Interviewer: The target is the small subunit of exodeoxyribonuclease 7 from Actinomycetota: MSGDDTPAPGTPVSFEEALGRLDRIVARLEGGEVGLEEALQLFEEGQRQVAVCRERLTAAKERIEELTGTSGDRPNQDAGDENPF

The starting design is a 93-residue minibinder: EKEKEKEKEKEKEKEKIKKIFKKFKSEIKATISLIKKLMKILEKIIEINDDNDDDDEEEEELLEAFEKNLEFITEYEEMLEDVKRKAKELIKQ

Computed backbone of the complex, before any changes:
Amino acid sequence: MSGDDTPAPGTPVSFEEALGRLDRIVARLEGGEVGLEEALQLFEEGQRQVAVCRERLTAAKERIEELTGTSGDRPNQDAGDENPF
Amino acid sequence: EKEKEKEKEKEKEKEKIKKIFKKFKSEIKATISLIKKLMKILEKIIEINDDNDDDDEEEEELLEAFEKNLEFITEYEEMLEDVKRKAKELIKQ
Repeated sequence: MSGDDTPAPGTPVSFEEALGRLDRIVARLEGGEVGLEEALQLFEEGQRQVAVCRERLTAAKERIEELTGTSGDRPNQDAGDENPF
Repeated sequence: EKEKEKEKEKEKEKEKIKKIFKKFKSEIKATISLIKKLMKILEKIIEINDDNDDDDEEEEELLEAFEKNLEFITEYEEMLEDVKRKAKELIKQ
């Protein structure tokens, strides 16, 4: 752990945290009357969290394709590591 | 007479904003559902490869469904940006 994994300022949160934030945003919007200014902040935050989720899902698919060989020739891995993690 | 027209205009603006909020809420809820569906699709693809069931046709169908649902999310993001912009314009009035 040499610290090269340290996220830069403004780095998106984890997928699970982003999804949890989205659930909370919906609950806030459903729970009662929301002021216009707060609603805008919720919209902006929601938009950011959706982008995080989309980017993470895209990266996950690309990694799965890489491990299964779908993006190119299928690797010869009959007896081998089949765990994408 | 002028004051009544201004009050009607303000009420119409409030209704526009209210519709924008309702639409935005509906769109973000649909987007969350799609995100969760995409997660399940990826989990299924992993299961296919993990069970030594090399059904390439099913995997290809799942990847196609993933891409289709991902495009829907991108479309929602564009709609959300437009709705957000319109809401900001109404607030600045």

Where do they meet?

Designer: The binder lays two helices along a helical surface of the target. That surface offers hydrophobic residues such as Phe15, Val26, Leu36, Phe43 and Leu57, bordered by charged ones such as Asp23, Glu30, Arg54 and Lys61. All structures and outcomes here are computed predictions, not measurements. Each design is compared with the template, meaning the best design so far.

Interviewer: Would you expect K84L to help this binder engage the target?

Designer: No, predicted engagement is about the same. Lys84, in the binder's second helix, rests against target Glu44 and hydrogen-bonds to Gln47. Leucine gives up that bond but adds contact with the target's Leu40 and Phe43, which may be an even trade. The template keeps lysine.

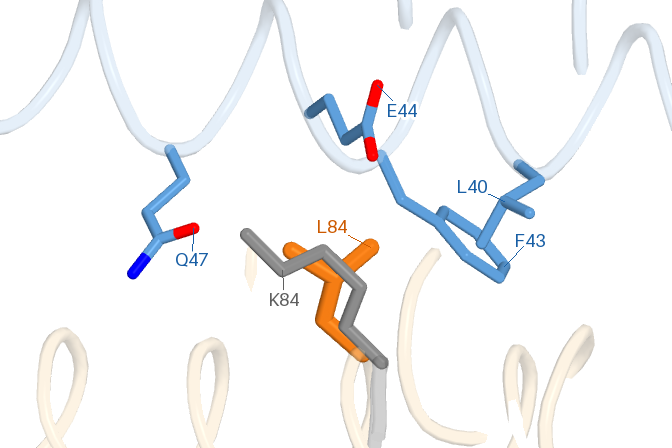
K84L beside target Leu40, Phe43, Glu44 and Gln47, with the old side chain gray, the new one orange and target residues blue. The close-ups each come from a single predicted structure, whose polar contacts are dashed; a bond that most other predictions lack is treated as absent in the text.

Interviewer: Will the target be bound less tightly after F21L?

Designer: No, about equally tightly in the prediction. Phe21, in the binder's first helix, spans target Leu36, Ala39 and Phe43, whereas leucine reaches only Ala39. Binder Phe24 also picks up target Ala39, perhaps compensating for the missing ring. The mutation is not kept.

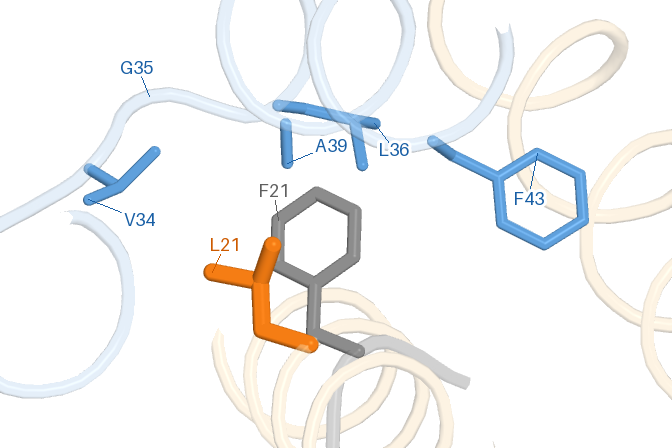
F21L with target Leu36, Ala39 and Phe43.

Interviewer: Does K29Y impair binding?

Designer: Yes, binding is predicted to suffer, so the template stands. Either side chain at this first-helix position touches target Val26, but only lysine forms a salt bridge with target Glu30. Losing that charge pairing is the likely cost.

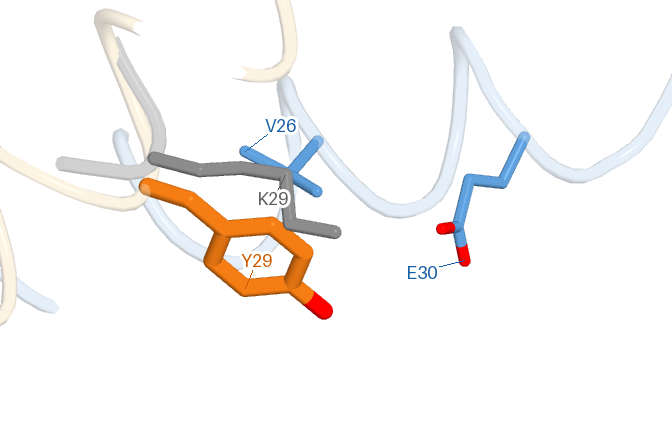
K29Y with target Val26 and Glu30.

Interviewer: Does the I28L design bind less or more avidly than the template?

Designer: More avidly, by prediction, and it becomes the new template. In the first helix, isoleucine meets target Leu22 and Gly46, while leucine settles against Val26 instead. The two are the same size, but leucine branches farther from the backbone, which may fit this hydrophobic patch better and generally suits a helix.

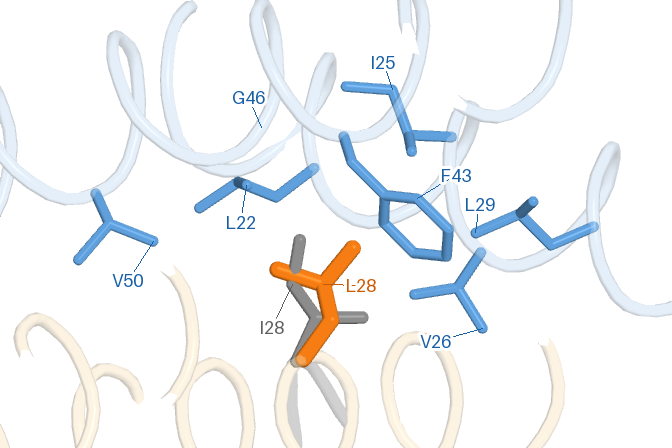
I28L among target Leu22, Ile25, Val26 and Gly46.

Interviewer: What happens to binding when the binder carries K84S?

Designer: It is predicted to improve, and the mutation is carried forward. Serine keeps the hydrogen bond to target Gln47 without lying against Glu44 and Gln47 as lysine does. Binder Glu81 loses its own bond to that glutamine. Since leucine brings no gain here, a small polar side chain may be what suits the spot, though the contacts alone do not explain the improvement.

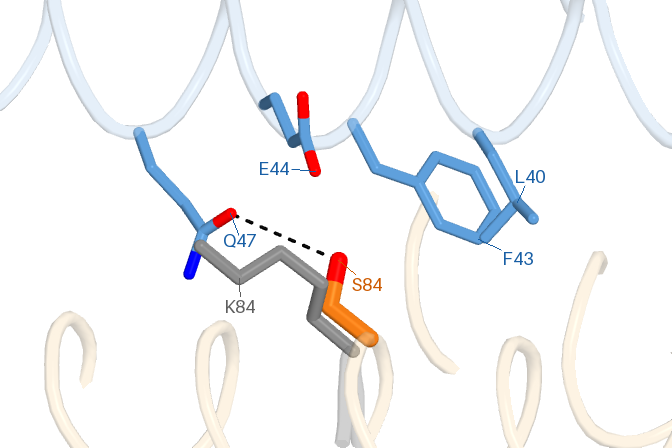
K84S with target Glu44 and Gln47.

Interviewer: Is this binder improved by L42N?

Designer: It appears not; predicted binding hardly changes, and leucine stays. Leu42, late in the binder's first helix, contacts target Lys61, Ile64 and Phe85. Asparagine retains only Ile64, and several neighbouring contacts shift or disappear. That tolerance suggests the interface depends little on this leucine.

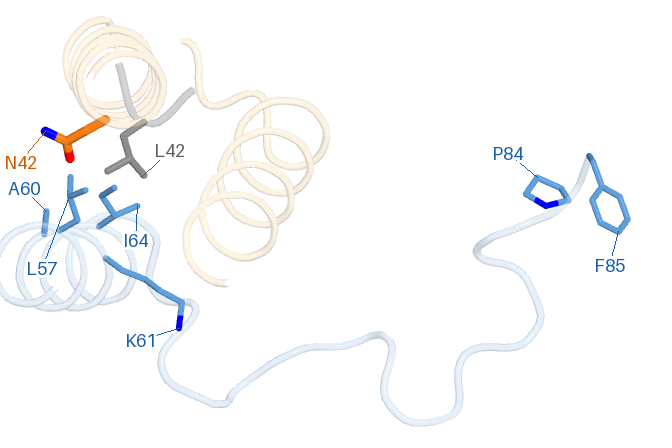
L42N with target Lys61, Ile64 and Phe85.

Interviewer: Would you expect K25Y to help engagement?

Designer: No, it is expected to hinder it, and is dropped. Lys25, in the binder's first helix, lies along target Leu29 and Glu30. Tyrosine exchanges Leu29 for Val26 and hydrogen-bonds to Glu30, but binder Lys29 loses its salt bridge to that glutamate. As with K29Y, the broken charge pair may be responsible: a new bond can come at a neighbour's expense.

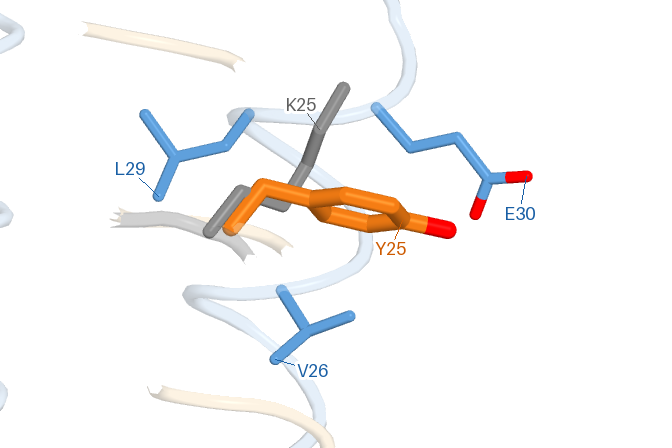
K25Y with target Val26, Leu29 and Glu30.

Interviewer: Will the target be bound less tightly after E77W?

Designer: Yes, far less tightly in the prediction. Glu77, in the binder's second helix, touches target Val50 and forms a salt bridge with Arg54. Tryptophan contacts the target's Val50 and Ala51 but leaves the arginine. A bulky neutral ring seems a poor substitute for a complementary charge, and the template keeps glutamate.

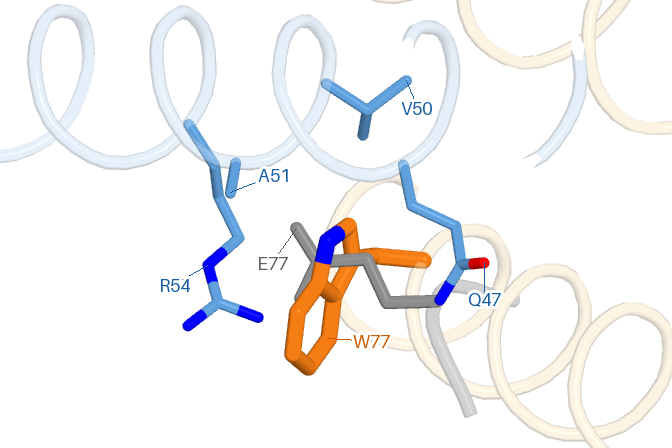
E77W with target Val50, Ala51 and Arg54.

Interviewer: Does L38V impair binding?

Designer: No, modelled binding is left intact. Leu38, in the binder's first helix, sits against target Leu57, and the shorter valine still reaches it. Binder Leu70 also gains contact with target Leu57 and Thr58, possibly offsetting losses elsewhere. The template is unchanged.

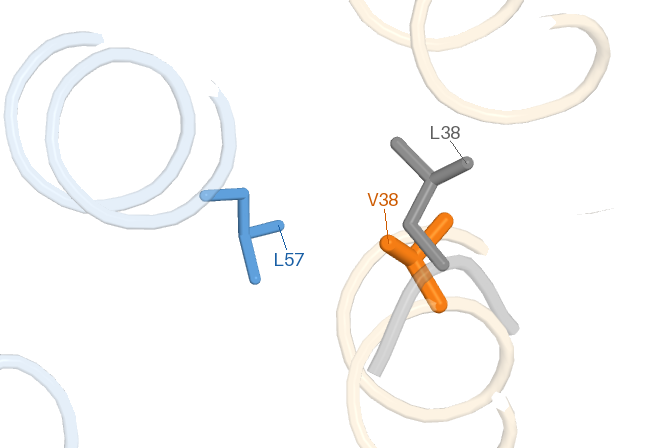
L38V with target Leu57.

Interviewer: Can you tell me whether the L42F design binds less or more avidly than the template?

Designer: About equally avidly, as computed, so it is not adopted. On the target, phenylalanine keeps Ile64, adds Ala60 and gives up Lys61 and Phe85. With an aromatic ring and a small amide both performing like leucine, binder position 42 looks permissive.

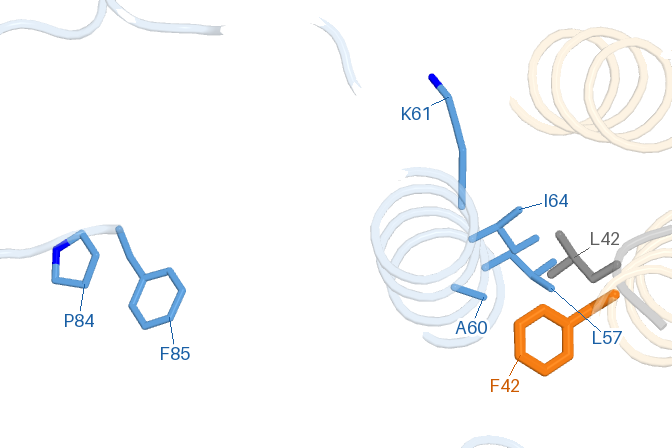
L42F with target Ala60, Lys61, Ile64 and Phe85.

Interviewer: What happens to binding with N49T?

Designer: It is predicted to deteriorate, so asparagine stays. Both side chains touch target Thr68 from the end of the binder's first helix. Elsewhere, binder Leu42 loses target Lys61 while other contacts form, but similar shifts accompany the harmless L38V. The contacts offer no clear explanation.

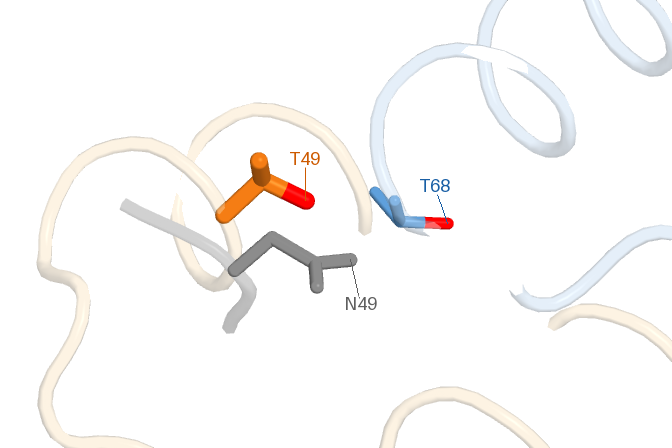
N49T with target Thr68.

Interviewer: Is the binder improved by L70I?

Designer: Apparently not; predicted binding stays level, and the template stands. Leu70, in the binder's second helix, only grazes target Arg54 and Thr58. Isoleucine sits more firmly against that arginine, but this seems to add little.

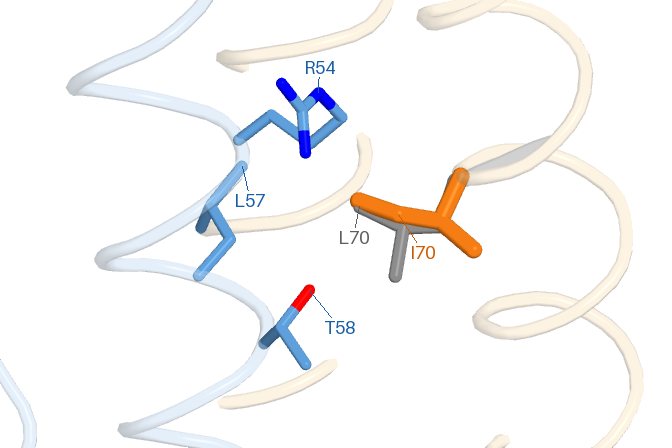
L70I with target Arg54, Leu57 and Thr58.

Interviewer: Would you expect L28A to help the binder engage the target?

Designer: No, it is predicted to hinder engagement severely. Binder Leu28 nestles against target Ile25 and Val26, while alanine scarcely reaches Val26. Cutting the side chain to a methyl group probably leaves a hydrophobic gap. Together with I28L, this suggests the position needs both bulk and a suitable shape. Leucine is retained.

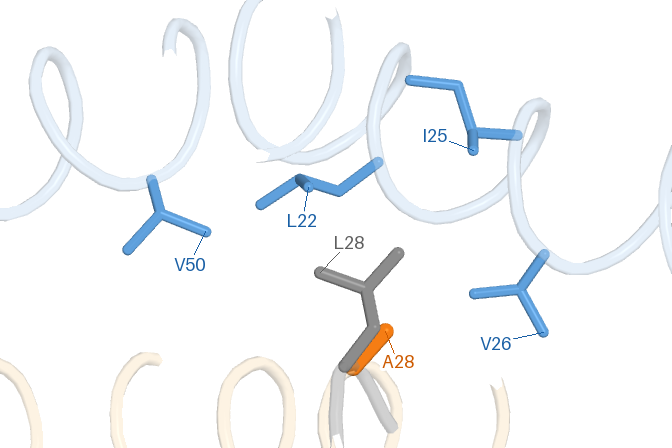
L28A among target Leu22, Ile25, Val26 and Val50.

Interviewer: Will the target be bound less tightly after L80M?

Designer: No, more tightly according to the prediction, and this design becomes the template. Leu80, in the binder's second helix, merely brushes target Gln47. Methionine lies against both Gln47 and Phe43, presumably because its flexible, unbranched chain reaches farther.

The surroundings adjust too. Binder Phe24 gains target Ala39 and Leu40, binder Leu28 takes over from Phe21 against target Phe43, and binder Ile73 leaves target Arg54. Some of the benefit may come from this rearrangement.

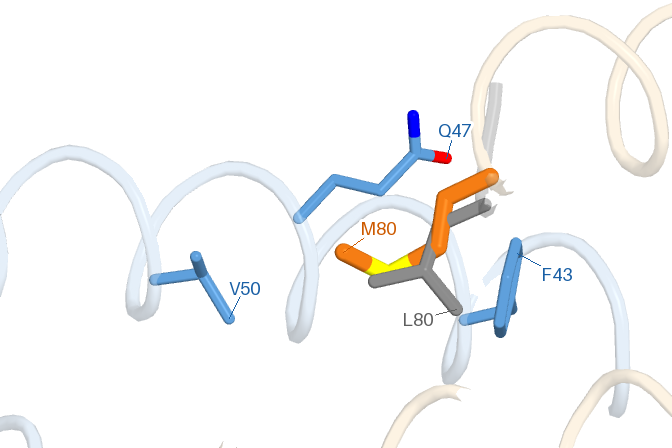
L80M with target Phe43, Gln47 and Val50.

Interviewer: Does E61K impair binding?

Designer: No, computed binding is essentially unchanged, and so the template stays. Neither glutamate nor lysine at this second-helix position makes lasting contact with the target, which is probably why reversing the charge matters so little.

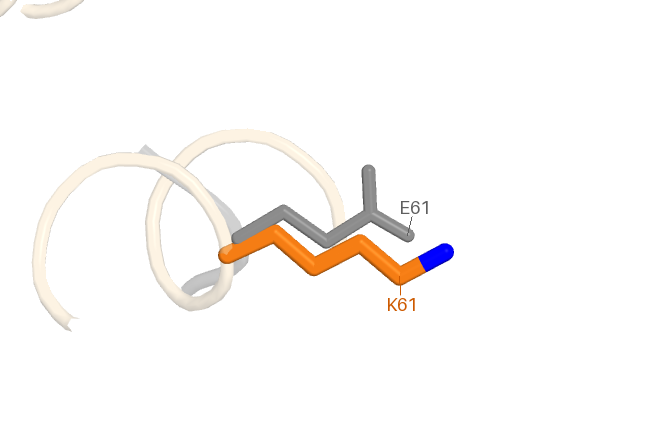
E61K on the binder, with no target residue near enough to be drawn.

Interviewer: Does the I35S design bind less or more avidly than the template?

Designer: Far less avidly, by prediction, so isoleucine stays. Ile35, in the binder's first helix, fits among target Phe15, Val50, Cys53 and Leu57. Serine keeps only Phe15, and the contacts that binder Phe24 and Leu28 gain with L80M disappear. A small hydroxyl-bearing side chain likely underfills this nonpolar pocket and is costly to bury there.

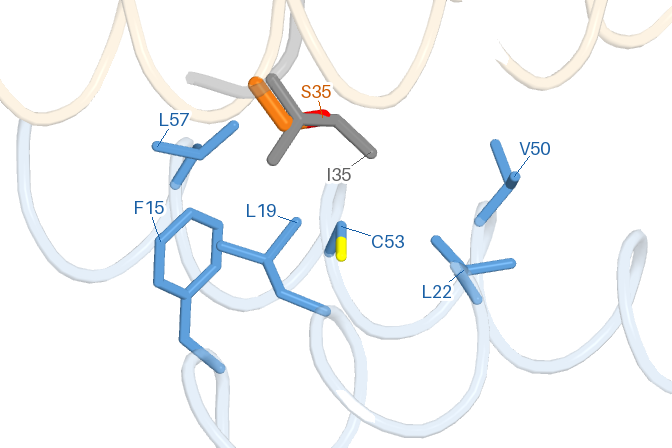
I35S among target Phe15, Val50, Cys53 and Leu57.

Interviewer: What happens to binding when the binder carries I91F?

Designer: It is expected to weaken, and the mutation is left out. Near the end of the second helix, either residue contacts target Leu36, Glu37 and Leu40. With phenylalanine, however, binder Phe24 moves from target Ala39 and Leu40 to Leu29, and binder Ile20 and Phe21 replace Leu28 against target Phe43. The larger ring may disturb the neighbouring fit.

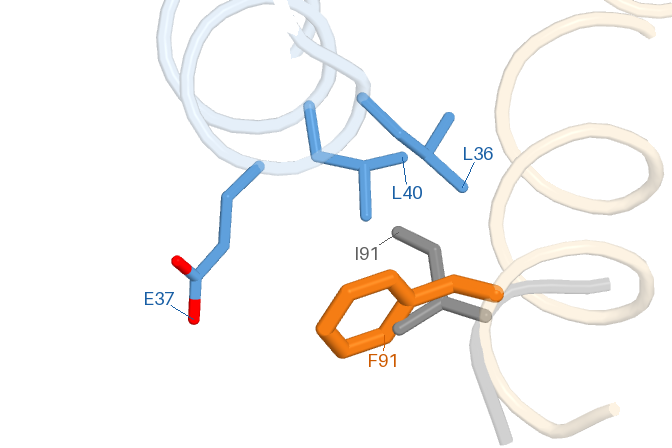
I91F with target Leu36, Glu37 and Leu40.

Interviewer: Which design is best overall?

Designer: The one carrying I28L+L80M+K84S. It is predicted to bind far better than the starting design, and its interface is modelled with confidence.

Its sequence is: EKEKEKEKEKEKEKEKIKKIFKKFKSELKATISLIKKLMKILEKIIEINDDNDDDDEEEEELLEAFEKNLEFITEYEEMMEDVSRKAKELIKQ

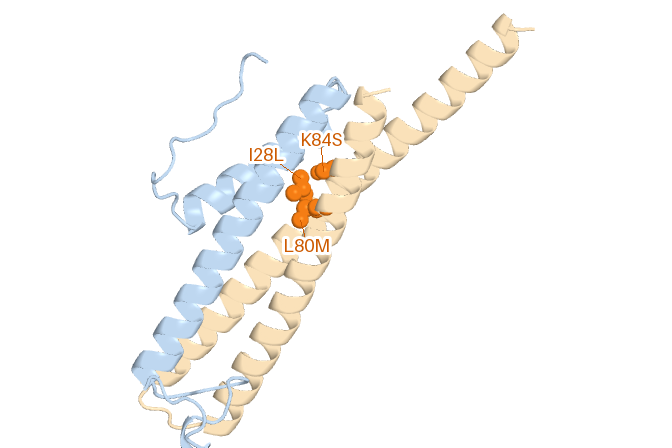
The whole final complex, with the target pale blue, the binder pale orange and the side chains changed by I28L+L80M+K84S as orange spheres.

Interviewer: What does this target want from a binder?

Designer: The predictions favor a closely fitted hydrophobic centre. On the binder, that means isoleucine at 35 for the target pocket formed by Phe15, Val50, Cys53 and Leu57, leucine at 28 against target Val26 and Phe43, and methionine at 80 reaching target Phe43 and Gln47.

Around that centre, they favor complementary polar groups: binder Glu77 paired with target Arg54, binder Lys29 with target Glu30, and a small serine at 84 hydrogen-bonded to target Gln47. They also prefer the binder's Lys25 to tyrosine, Asn49 to threonine and Ile91 to phenylalanine. Binder positions 21, 38, 42, 61 and 70 tolerate the mutations tried without gaining from them.

Above all, the predictions argue against shrinking the hydrophobic side chains at binder positions 28 and 35, and against giving up the salt bridges to target Arg54 or Glu30 for an aromatic ring.